User: How can a small helical binder grip a site where greasy side chains lie among charges and exposed loop backbone? The target is a muconolactone isomerase domain-containing protein from Nitrososphaeria.

Target sequence: MLYLITGEWIEDPTVSLQEYATLWDQMVRPSLETLSNTADEKKTGGVFAGQRAGVLILDVSSHEEVGRFLGSLPFFGRIKWNVTPLQSYRSAIERDSKALGGKG

Starting binder: SRVSLDEAARRLRRSMRRLARAADASEDDADRVVDELARSIRRRHGDSVRPEDRAAVLAKFFELLKKYFPDFPALWGRFYGLYRPFAREIVRQ

Here is the predicted structure of the unmutated complex.
């Protein structure tokens, strides 16, 4: 099953550059390494250019597996996540055609 | 800051224990993180932390998270969310 996942870093303007360097080393970089290993070769995700936000299409068997994957990321608690299940275009055509009484 | 280090640490401990329990992780290890952090702050900085020392205190916090929650990296970001109000209470100015 495919899931569209977007995530945005929760900005905290009280965090200094020195503090952010720690957050980068301990949470952000390791999380991005995992996302890179998951998505870069397959071209199924990336960081929005010039933003602390990104997208991933994840192919897993259930929404519980989405939760486990995202929950494994060190920066999980500092990202505003949105998860949307995807249906294939073919499946949408077939379902709506059946619901409307056939060839349609 | 209006809240003592001891009171700020008590608040942080309470919230970190609750989070650890919800995540089926060790509440005792959450206590150890907070207790060792507060001890480190008192020894190095006294009852409050100067703004320029905030980064050192945060680095110590993550050092302790890696020590006591090495198998729960996903919790580090959530624990950091609980750390933020604690840091605001103990940092001067």
């Amino acid at each position: 099953m495919l899931y569209l996942i977007t995530g945005e870093w929760i900005e905290d303007p009280t965090v200094s550059l020195q503090e952010y360097a720690t957050l980068w080393d301990q949470m952000v970089r390791p999380s991005l390494e995992t996302l890179s290993n998951t998505a870069d070769e397959k071209k199924t995700g990336g960081v929005f250019a010039g933003q602390r936000a990104g997208v991933l299409i994840l192919d897993v068997s259930s929404h519980e597996e989405v939760g486990r994957f995202l929950g494994s990321l060190p920066f999980f608690g500092r990202i505003k996540w949105n998860v949307t299940p995807l249906q294939s275009y073919r499946s949408a055509i077939e379902r709506d055609s059946k619901a409307l009484g056939g060839k349609g | 800051s209006r809240v003592s280090l001891d009171e700020a640490a008590r608040r942080l401990r309470r919230s970190m224990r609750r989070l650890a329990r919800a995540a089926d992780a060790s509440e005792d290890d959450a206590d150890r993180v907070v207790d060792e952090l507060a001890r480190s702050i008192r020894r190095r900085h006294g009852d409050s932390v100067r703004p320029e020392d905030r980064a050192a205190v945060l680095a110590k916090f993550f050092e302790l998270l890696k020590k006591y929650f090495p198998d729960f990296p996903a919790l580090w970001g959530r624990f950091y969310g609980l750390y933020r109000p604690f840091a605001r209470e103990i940092v001067r100015q």

Model: It has to cover nonpolar surface without leaving buried polar groups unpaired. Here the binder's third helix lies along the target's Gln18 to Met27, while its fourth reaches the target's Gly71 to Arg78. All structures and binding changes discussed are computational predictions, not measurements. Each candidate mutates the best design so far and is compared with it.

User: What happens with glutamine in place of Glu52, tyrosine in place of Phe62 and methionine in place of Arg78?

Model: Phe62 packs against the target's Thr22, Leu23, Gln26 and Met27; the other two only graze the target. This candidate ranks far lower, with no reliable binding pose. Burying tyrosine's hydroxyl may be costly, though the mutations cannot be separated.

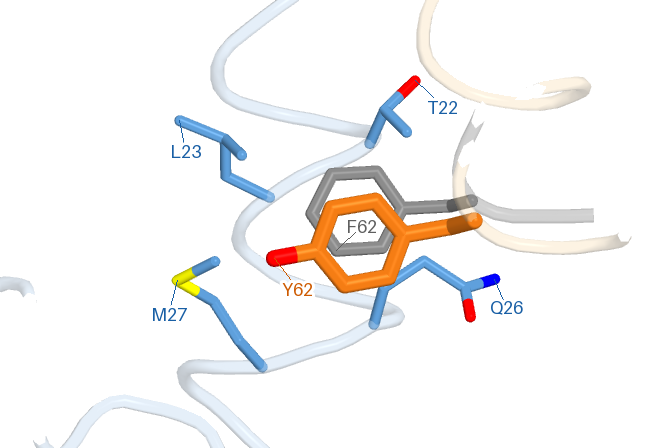
Tyrosine in place of Phe62 near the target's Thr22, Leu23, Gln26 and Met27, with old side chains gray, new ones orange and target residues blue. Each close-up shows one of several predicted models, with close polar atoms joined by dashes; the text follows the consensus of the predictions, so the two can differ.

User: And isoleucine in place of both Arg54 and Ala55?

Model: Arg54 forms a salt bridge with the target's Glu19 and a hydrogen bond to its Thr14 backbone, while Ala55 rests on its Gln18 and Glu19. Predicted binding is weaker, and the pose becomes uncertain. Isoleucine can make neither of arginine's polar interactions, a plausible cause.

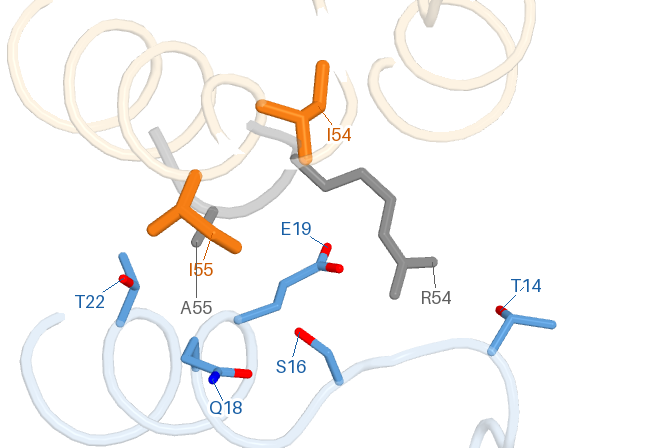
Isoleucine in place of Arg54 and Ala55, near the target's Thr14, Gln18 and Glu19.

User: What about isoleucine in place of Ala55 with phenylalanine in place of Leu58?

Model: Leu58, a helical turn from Ala55, nestles against the target's Glu19, Thr22 and Leu23. The pair is predicted to be very harmful, leaving no dependable pose. The larger side chains may crowd the target's helix.

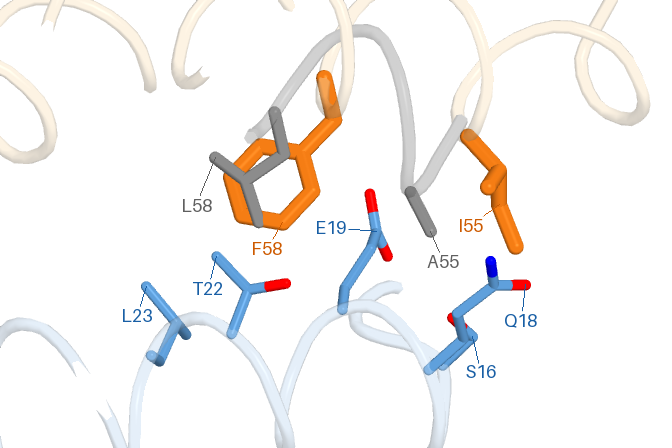
Isoleucine in place of Ala55 and phenylalanine in place of Leu58, beside the target's Gln18, Glu19, Thr22 and Leu23.

User: How about glutamate in place of Lys66, isoleucine in place of Tyr80 and histidine in place of Arg84?

Model: On the target, Lys66 brushes Gln26, Tyr80 covers Leu23, Met27 and Arg78, and Arg84 pairs with Asp12. By the model, this candidate is much less likely to bind, and its placement is unresolved. Losing the ring over that largely nonpolar patch is one possible reason.

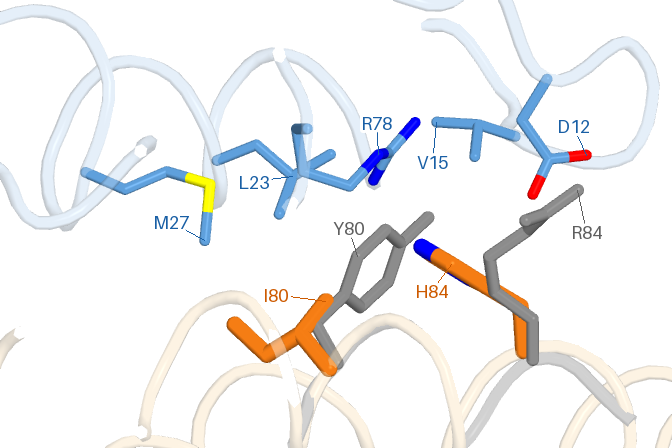
Isoleucine in place of Tyr80 and histidine in place of Arg84, near the target's Asp12, Leu23, Met27 and Arg78.

User: What does glycine in place of Ala74 do, together with tyrosine in place of Trp76?

Model: Ala74 sits against the target's Gly71 and Ser72, and Trp76 skims its Gln26, Met27 and Pro74. The modelled interface improves, making this the best design so far. Tyr76 now packs on the target's Met27, while Gly74 lightly touches its Gly71 to Pro74 and Phe76. Smaller residues may let the fourth helix seat better.

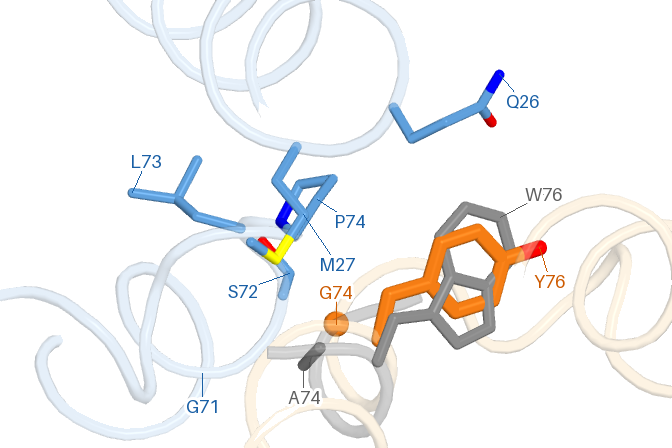
Glycine in place of Ala74 and tyrosine in place of Trp76, near the target's Met27, Gly71, Ser72 and Pro74.

User: And glutamine in place of Lys66 with aspartate in place of Arg84?

Model: Lys66 hardly reaches the target's Gln26; Arg84 bridges to the target's Asp12 but lies near its positive Arg78. The candidate ranks lower. Gln66 gains a hydrogen bond to the target's Gln26, but Asp84 puts negative charge beside its Asp12, and that repulsion probably outweighs the gain.

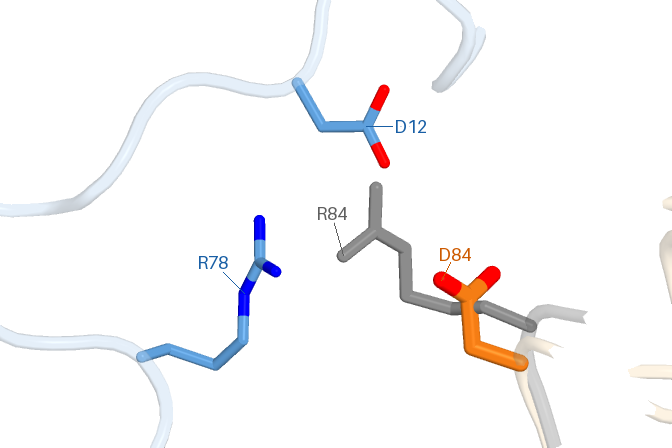
Aspartate in place of Arg84, near the target's Asp12 and Arg78.

User: What about tyrosine in place of both Lys66 and Gly77?

Model: Lys66 is peripheral, whereas the binder's Gly77 makes a backbone hydrogen bond with the target's Pro74. This version is predicted to bind more weakly. Tyr66 bonds to the target's Gln26 backbone, and Tyr77 contacts its Met27, Gly77 and Arg78. However, the bond to Pro74 disappears and the binder's Ala55, Leu58 and Phe62 lose some packing, suggesting that the added bulk shifts the binder.

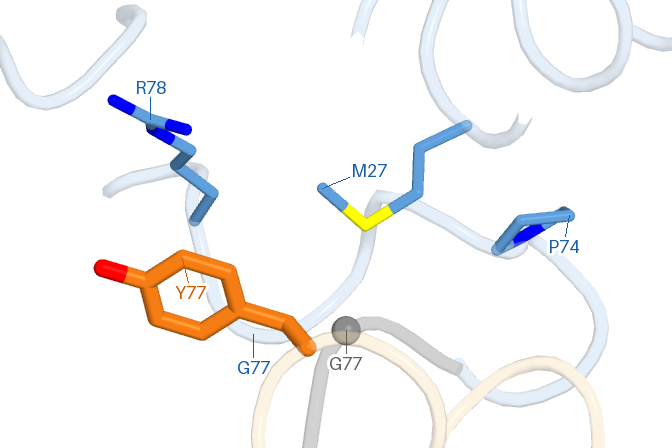
Tyrosine in place of the binder's Gly77, near the target's Met27, Pro74, Gly77 and Arg78.

User: How does lysine in place of Leu58 fare, with threonine in place of Pro73?

Model: Leu58 lies on the target's Glu19, Thr22 and Leu23, and Pro73 on its Pro74. The modelled interface deteriorates sharply, and no credible pose emerges. Lysine might seem to suit the target's Glu19, but it probably brings charge into a partly buried spot.

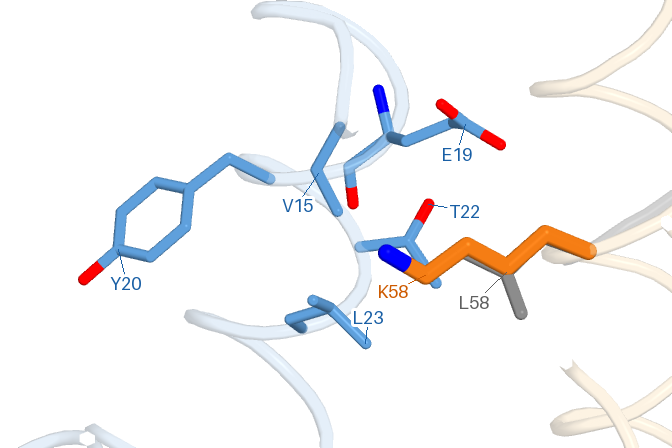
Lysine in place of Leu58, overlaid on the earlier design's pose, near the target's Glu19, Thr22 and Leu23.

User: And alanine in place of both Glu52 and Arg54, plus glutamine in place of Tyr80?

Model: On the target, Glu52 grazes Gln18, Arg54 pairs with Glu19, and Tyr80 packs against Leu23 and Arg78. The ranking falls steeply, with no settled pose. Removing the salt bridge or the aromatic ring could each account for it.

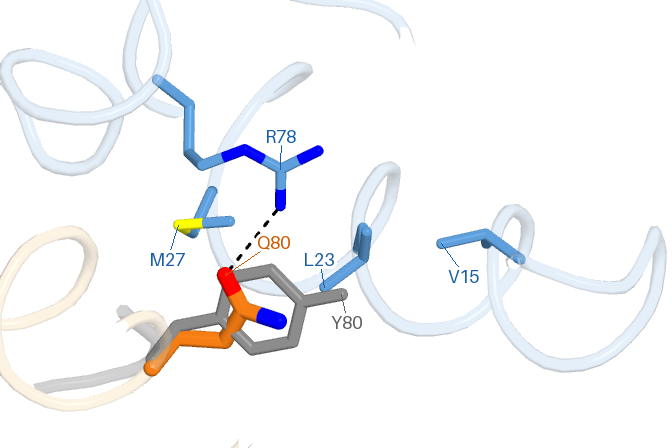
Glutamine in place of Tyr80, near the target's Val15, Leu23, Met27 and Arg78.

User: What about serine in place of Glu52 and leucine in place of Phe62?

Model: Glu52 is marginal, while Phe62 spans the target's Thr22, Leu23, Gln26 and Met27. The model predicts weaker binding. Ser52 still just brushes the target's Gln18, but Leu62 packs only against its Gln26. Leucine seems too small to cover what the ring covers.

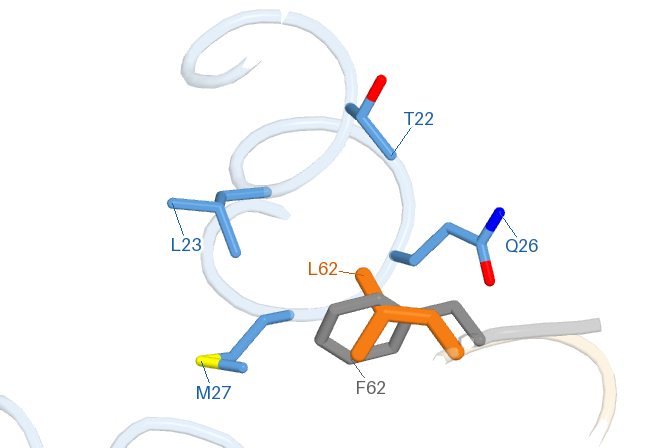
Leucine in place of Phe62, beside the target's Thr22, Leu23, Gln26 and Met27.

User: How about isoleucine in place of Leu19, histidine in place of Arg78 and leucine in place of Arg84?

Model: The binder's Leu19, in the first helix, has no lasting target contact. Its Arg78 rests on the target's Phe76, and its Arg84 pairs with the target's Asp12. This candidate ranks higher and becomes the best design so far. Ile19 stays off the interface, His78 packs against the target's Phe76 and Gly77, and Leu84 only skims the target's Asp12 and Arg78. Easing repulsion with the target's Arg78 may repay the lost salt bridge, though no mutation is isolated.

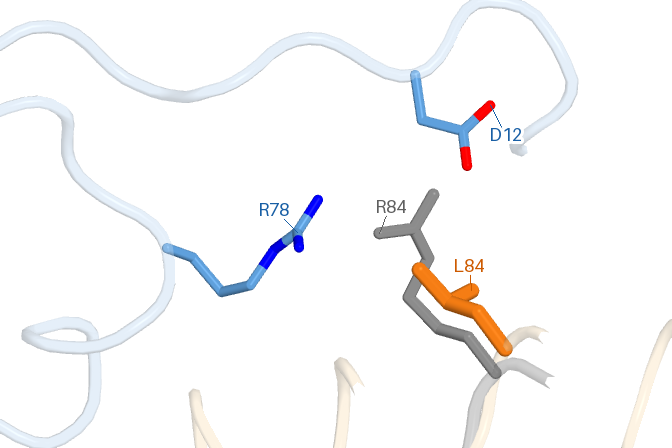
Leucine in place of Arg84, near the target's Asp12 and Arg78.

User: What happens with serine in place of Leu58, isoleucine in place of Tyr76 and arginine in place of Gly77?

Model: Leu58 packs along the target's helix, Tyr76 touches the target's Met27, and the binder's Gly77 bonds to its Pro74. Binding is far less likely by the model, which finds no convincing pose. Serine presumably leaves a gap, while arginine may crowd the backbone contact.

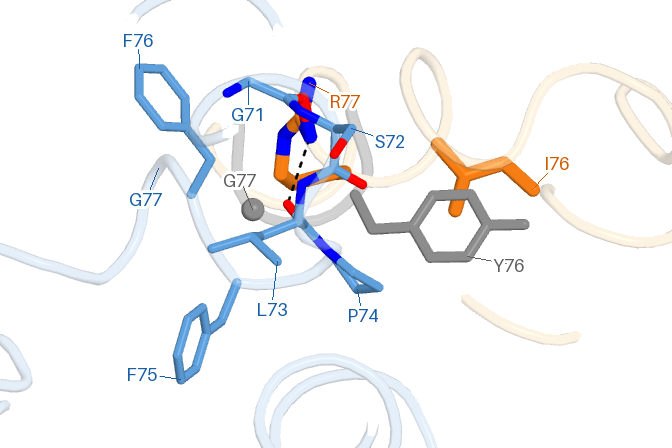
Isoleucine in place of Tyr76 and arginine in place of Gly77, beside the target's Gly71 to Gly77.

User: And histidine in place of Pro73, glutamine in place of Tyr76 and proline in place of Gly77?

Model: The binder's Pro73 and Gly77 both meet the target's Pro74, and Tyr76 leans on its Met27. These mutations are predicted to be very harmful, and the pose is unreliable. Proline lacks a backbone NH to donate and may also distort the helix.

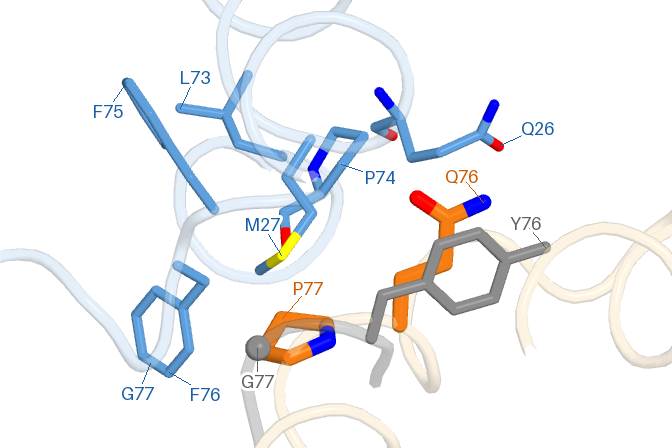
Glutamine in place of Tyr76 and proline in place of Gly77, near the target's Met27, Pro74 and Phe76.

User: What about phenylalanine in place of Tyr80 and asparagine in place of Gly81?

Model: Tyr80 covers the target's Leu23, Met27 and Arg78, and Gly81 scarcely touches that arginine. The candidate is predicted to bind more tightly and is now the best design so far. Phe80 keeps the same packing, while Asn81 hydrogen-bonds to the target's Gly77 backbone and Arg78. Those bonds are a likely source of the gain, though dropping the hydroxyl may contribute.

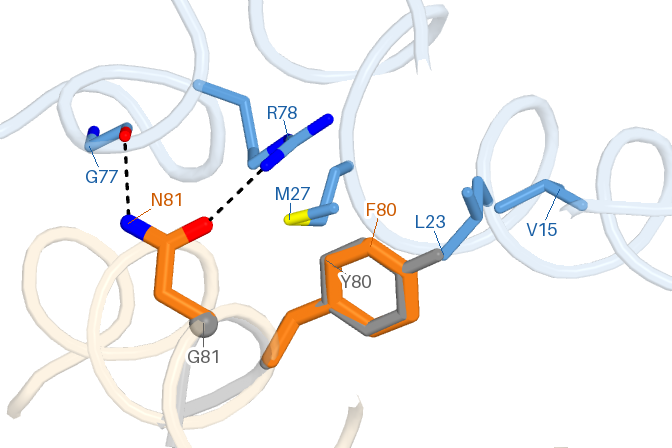
Phenylalanine in place of Tyr80 and asparagine in place of Gly81, near the target's Leu23, Met27, Gly77 and Arg78.

User: And proline in place of Arg50 with threonine in place of Val91?

Model: Both are loop residues without persistent target contacts. The ranking is essentially unchanged, so neither mutation is kept. The new residues also stay clear of the target, which probably explains it, although the binder's Arg54 loses its bond to the target's Thr14.

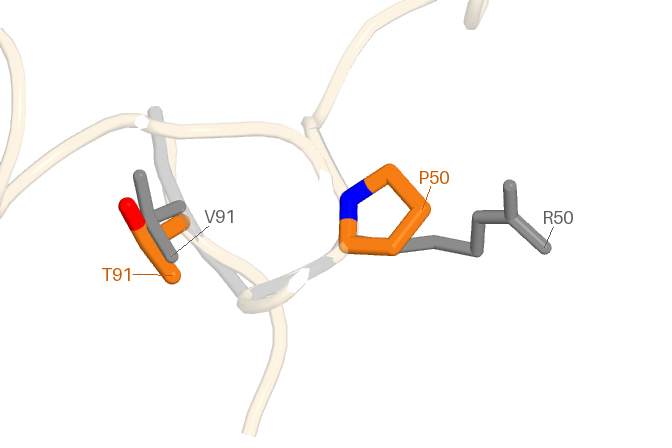
Proline in place of Arg50 and threonine in place of Val91, with no target residue close enough to draw.

User: How about lysine in place of Ala59 and alanine in place of Leu82?

Model: Ala59 grazes the target's Thr22, and Leu82 makes no regular target contact. The pair is predicted to be harmless but brings no clear gain and is not carried forward. The new residues engage the target just as little, suggesting tolerant positions.

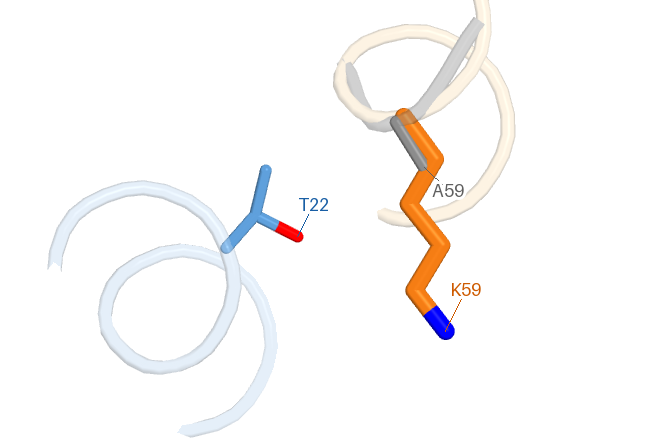
Lysine in place of Ala59, near the target's Thr22.

User: What about aspartate in place of Ser26, tyrosine in place of Gly74 and valine in place of Asn81?

Model: The binder's Ser26 lies off the interface, Gly74 skims the target around Gly71 to Pro74, and Asn81 bonds to the target's Gly77 and Arg78. This candidate ranks much lower and lacks a trustworthy pose. Tyrosine probably needs more room than is available, and valine cannot supply asparagine's hydrogen bonds.

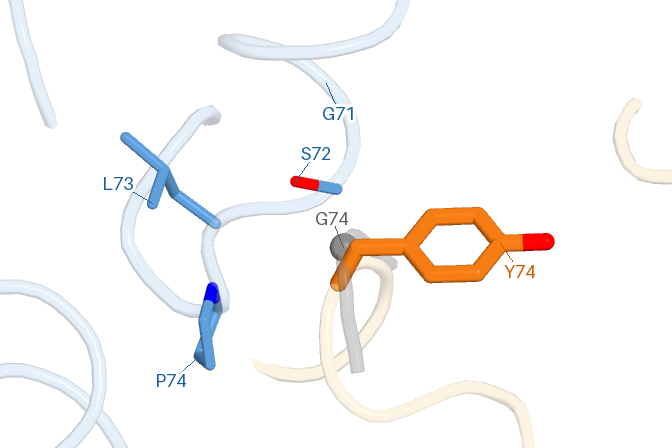
Tyrosine in place of Gly74, beside the target's Gly71, Ser72, Leu73 and Pro74.

User: And alanine in place of Arg54, lysine in place of Ala55 and threonine in place of Leu58?

Model: On the target, Arg54 holds Thr14 and Glu19, Ala55 touches Gln18, and Leu58 packs against Glu19, Thr22 and Leu23. The modelled interface deteriorates greatly. Ala54 loses contact, Lys55 merely brushes the target, and Thr58 retains only the target's Thr22. Despite new contacts elsewhere, the binder's Gly77 loses its backbone bond, suggesting that loosening the third helix unsettles the fourth.

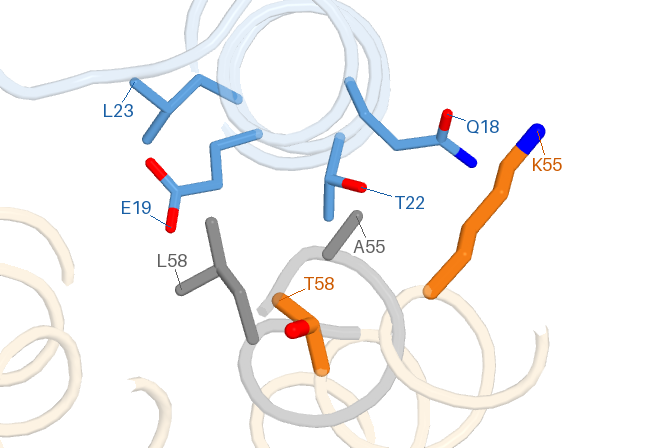
Lysine in place of Ala55 and threonine in place of Leu58, near the target's Gln18, Glu19, Thr22 and Leu23.

User: Which design is best overall, and what does this target want?

Model: The best carries Ile19, Gly74, Tyr76, His78, Phe80, Asn81 and Leu84. It ranks far higher than the start, with a confidently predicted interface.

Final binder: SRVSLDEAARRLRRSMRRIARAADASEDDADRVVDELARSIRRRHGDSVRPEDRAAVLAKFFELLKKYFPDFPGLYGHFFNLYLPFAREIVRQ

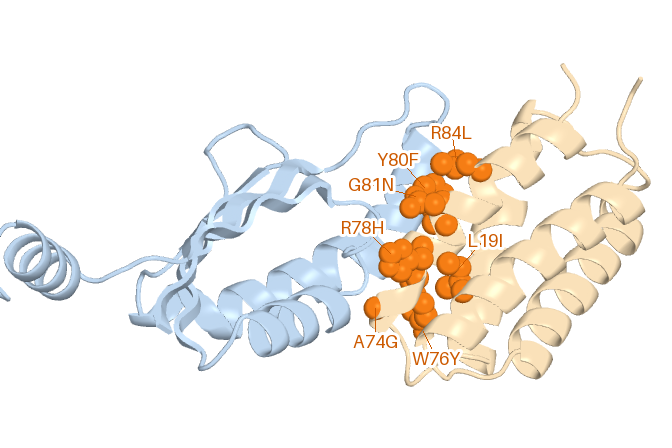
The final complex, with the target pale blue, the binder pale orange and side chains that differ from the start as orange spheres.

The predictions favor a nonpolar center, with the binder's Leu58, Phe62, Tyr76 and Phe80 covering the target's Leu23 and Met27. Around it they favor polar partners: Arg54 for the target's Glu19 and Thr14 backbone, and Asn81 for its Gly77 backbone and Arg78. Binder positions 55, 74 and 77 appear to need small residues, with Gly77 bonding to the target's Pro74. The binder's Pro73 and His78 add packing nearby, and neutral Leu84 is accepted.

Because the mutations come in groups, these individual preferences are inferences. The predictions argue against bulk at the close approaches, polar or smaller replacements for Leu58, Phe62 and Phe80, losing Arg54, and negative charge beside the target's Asp12.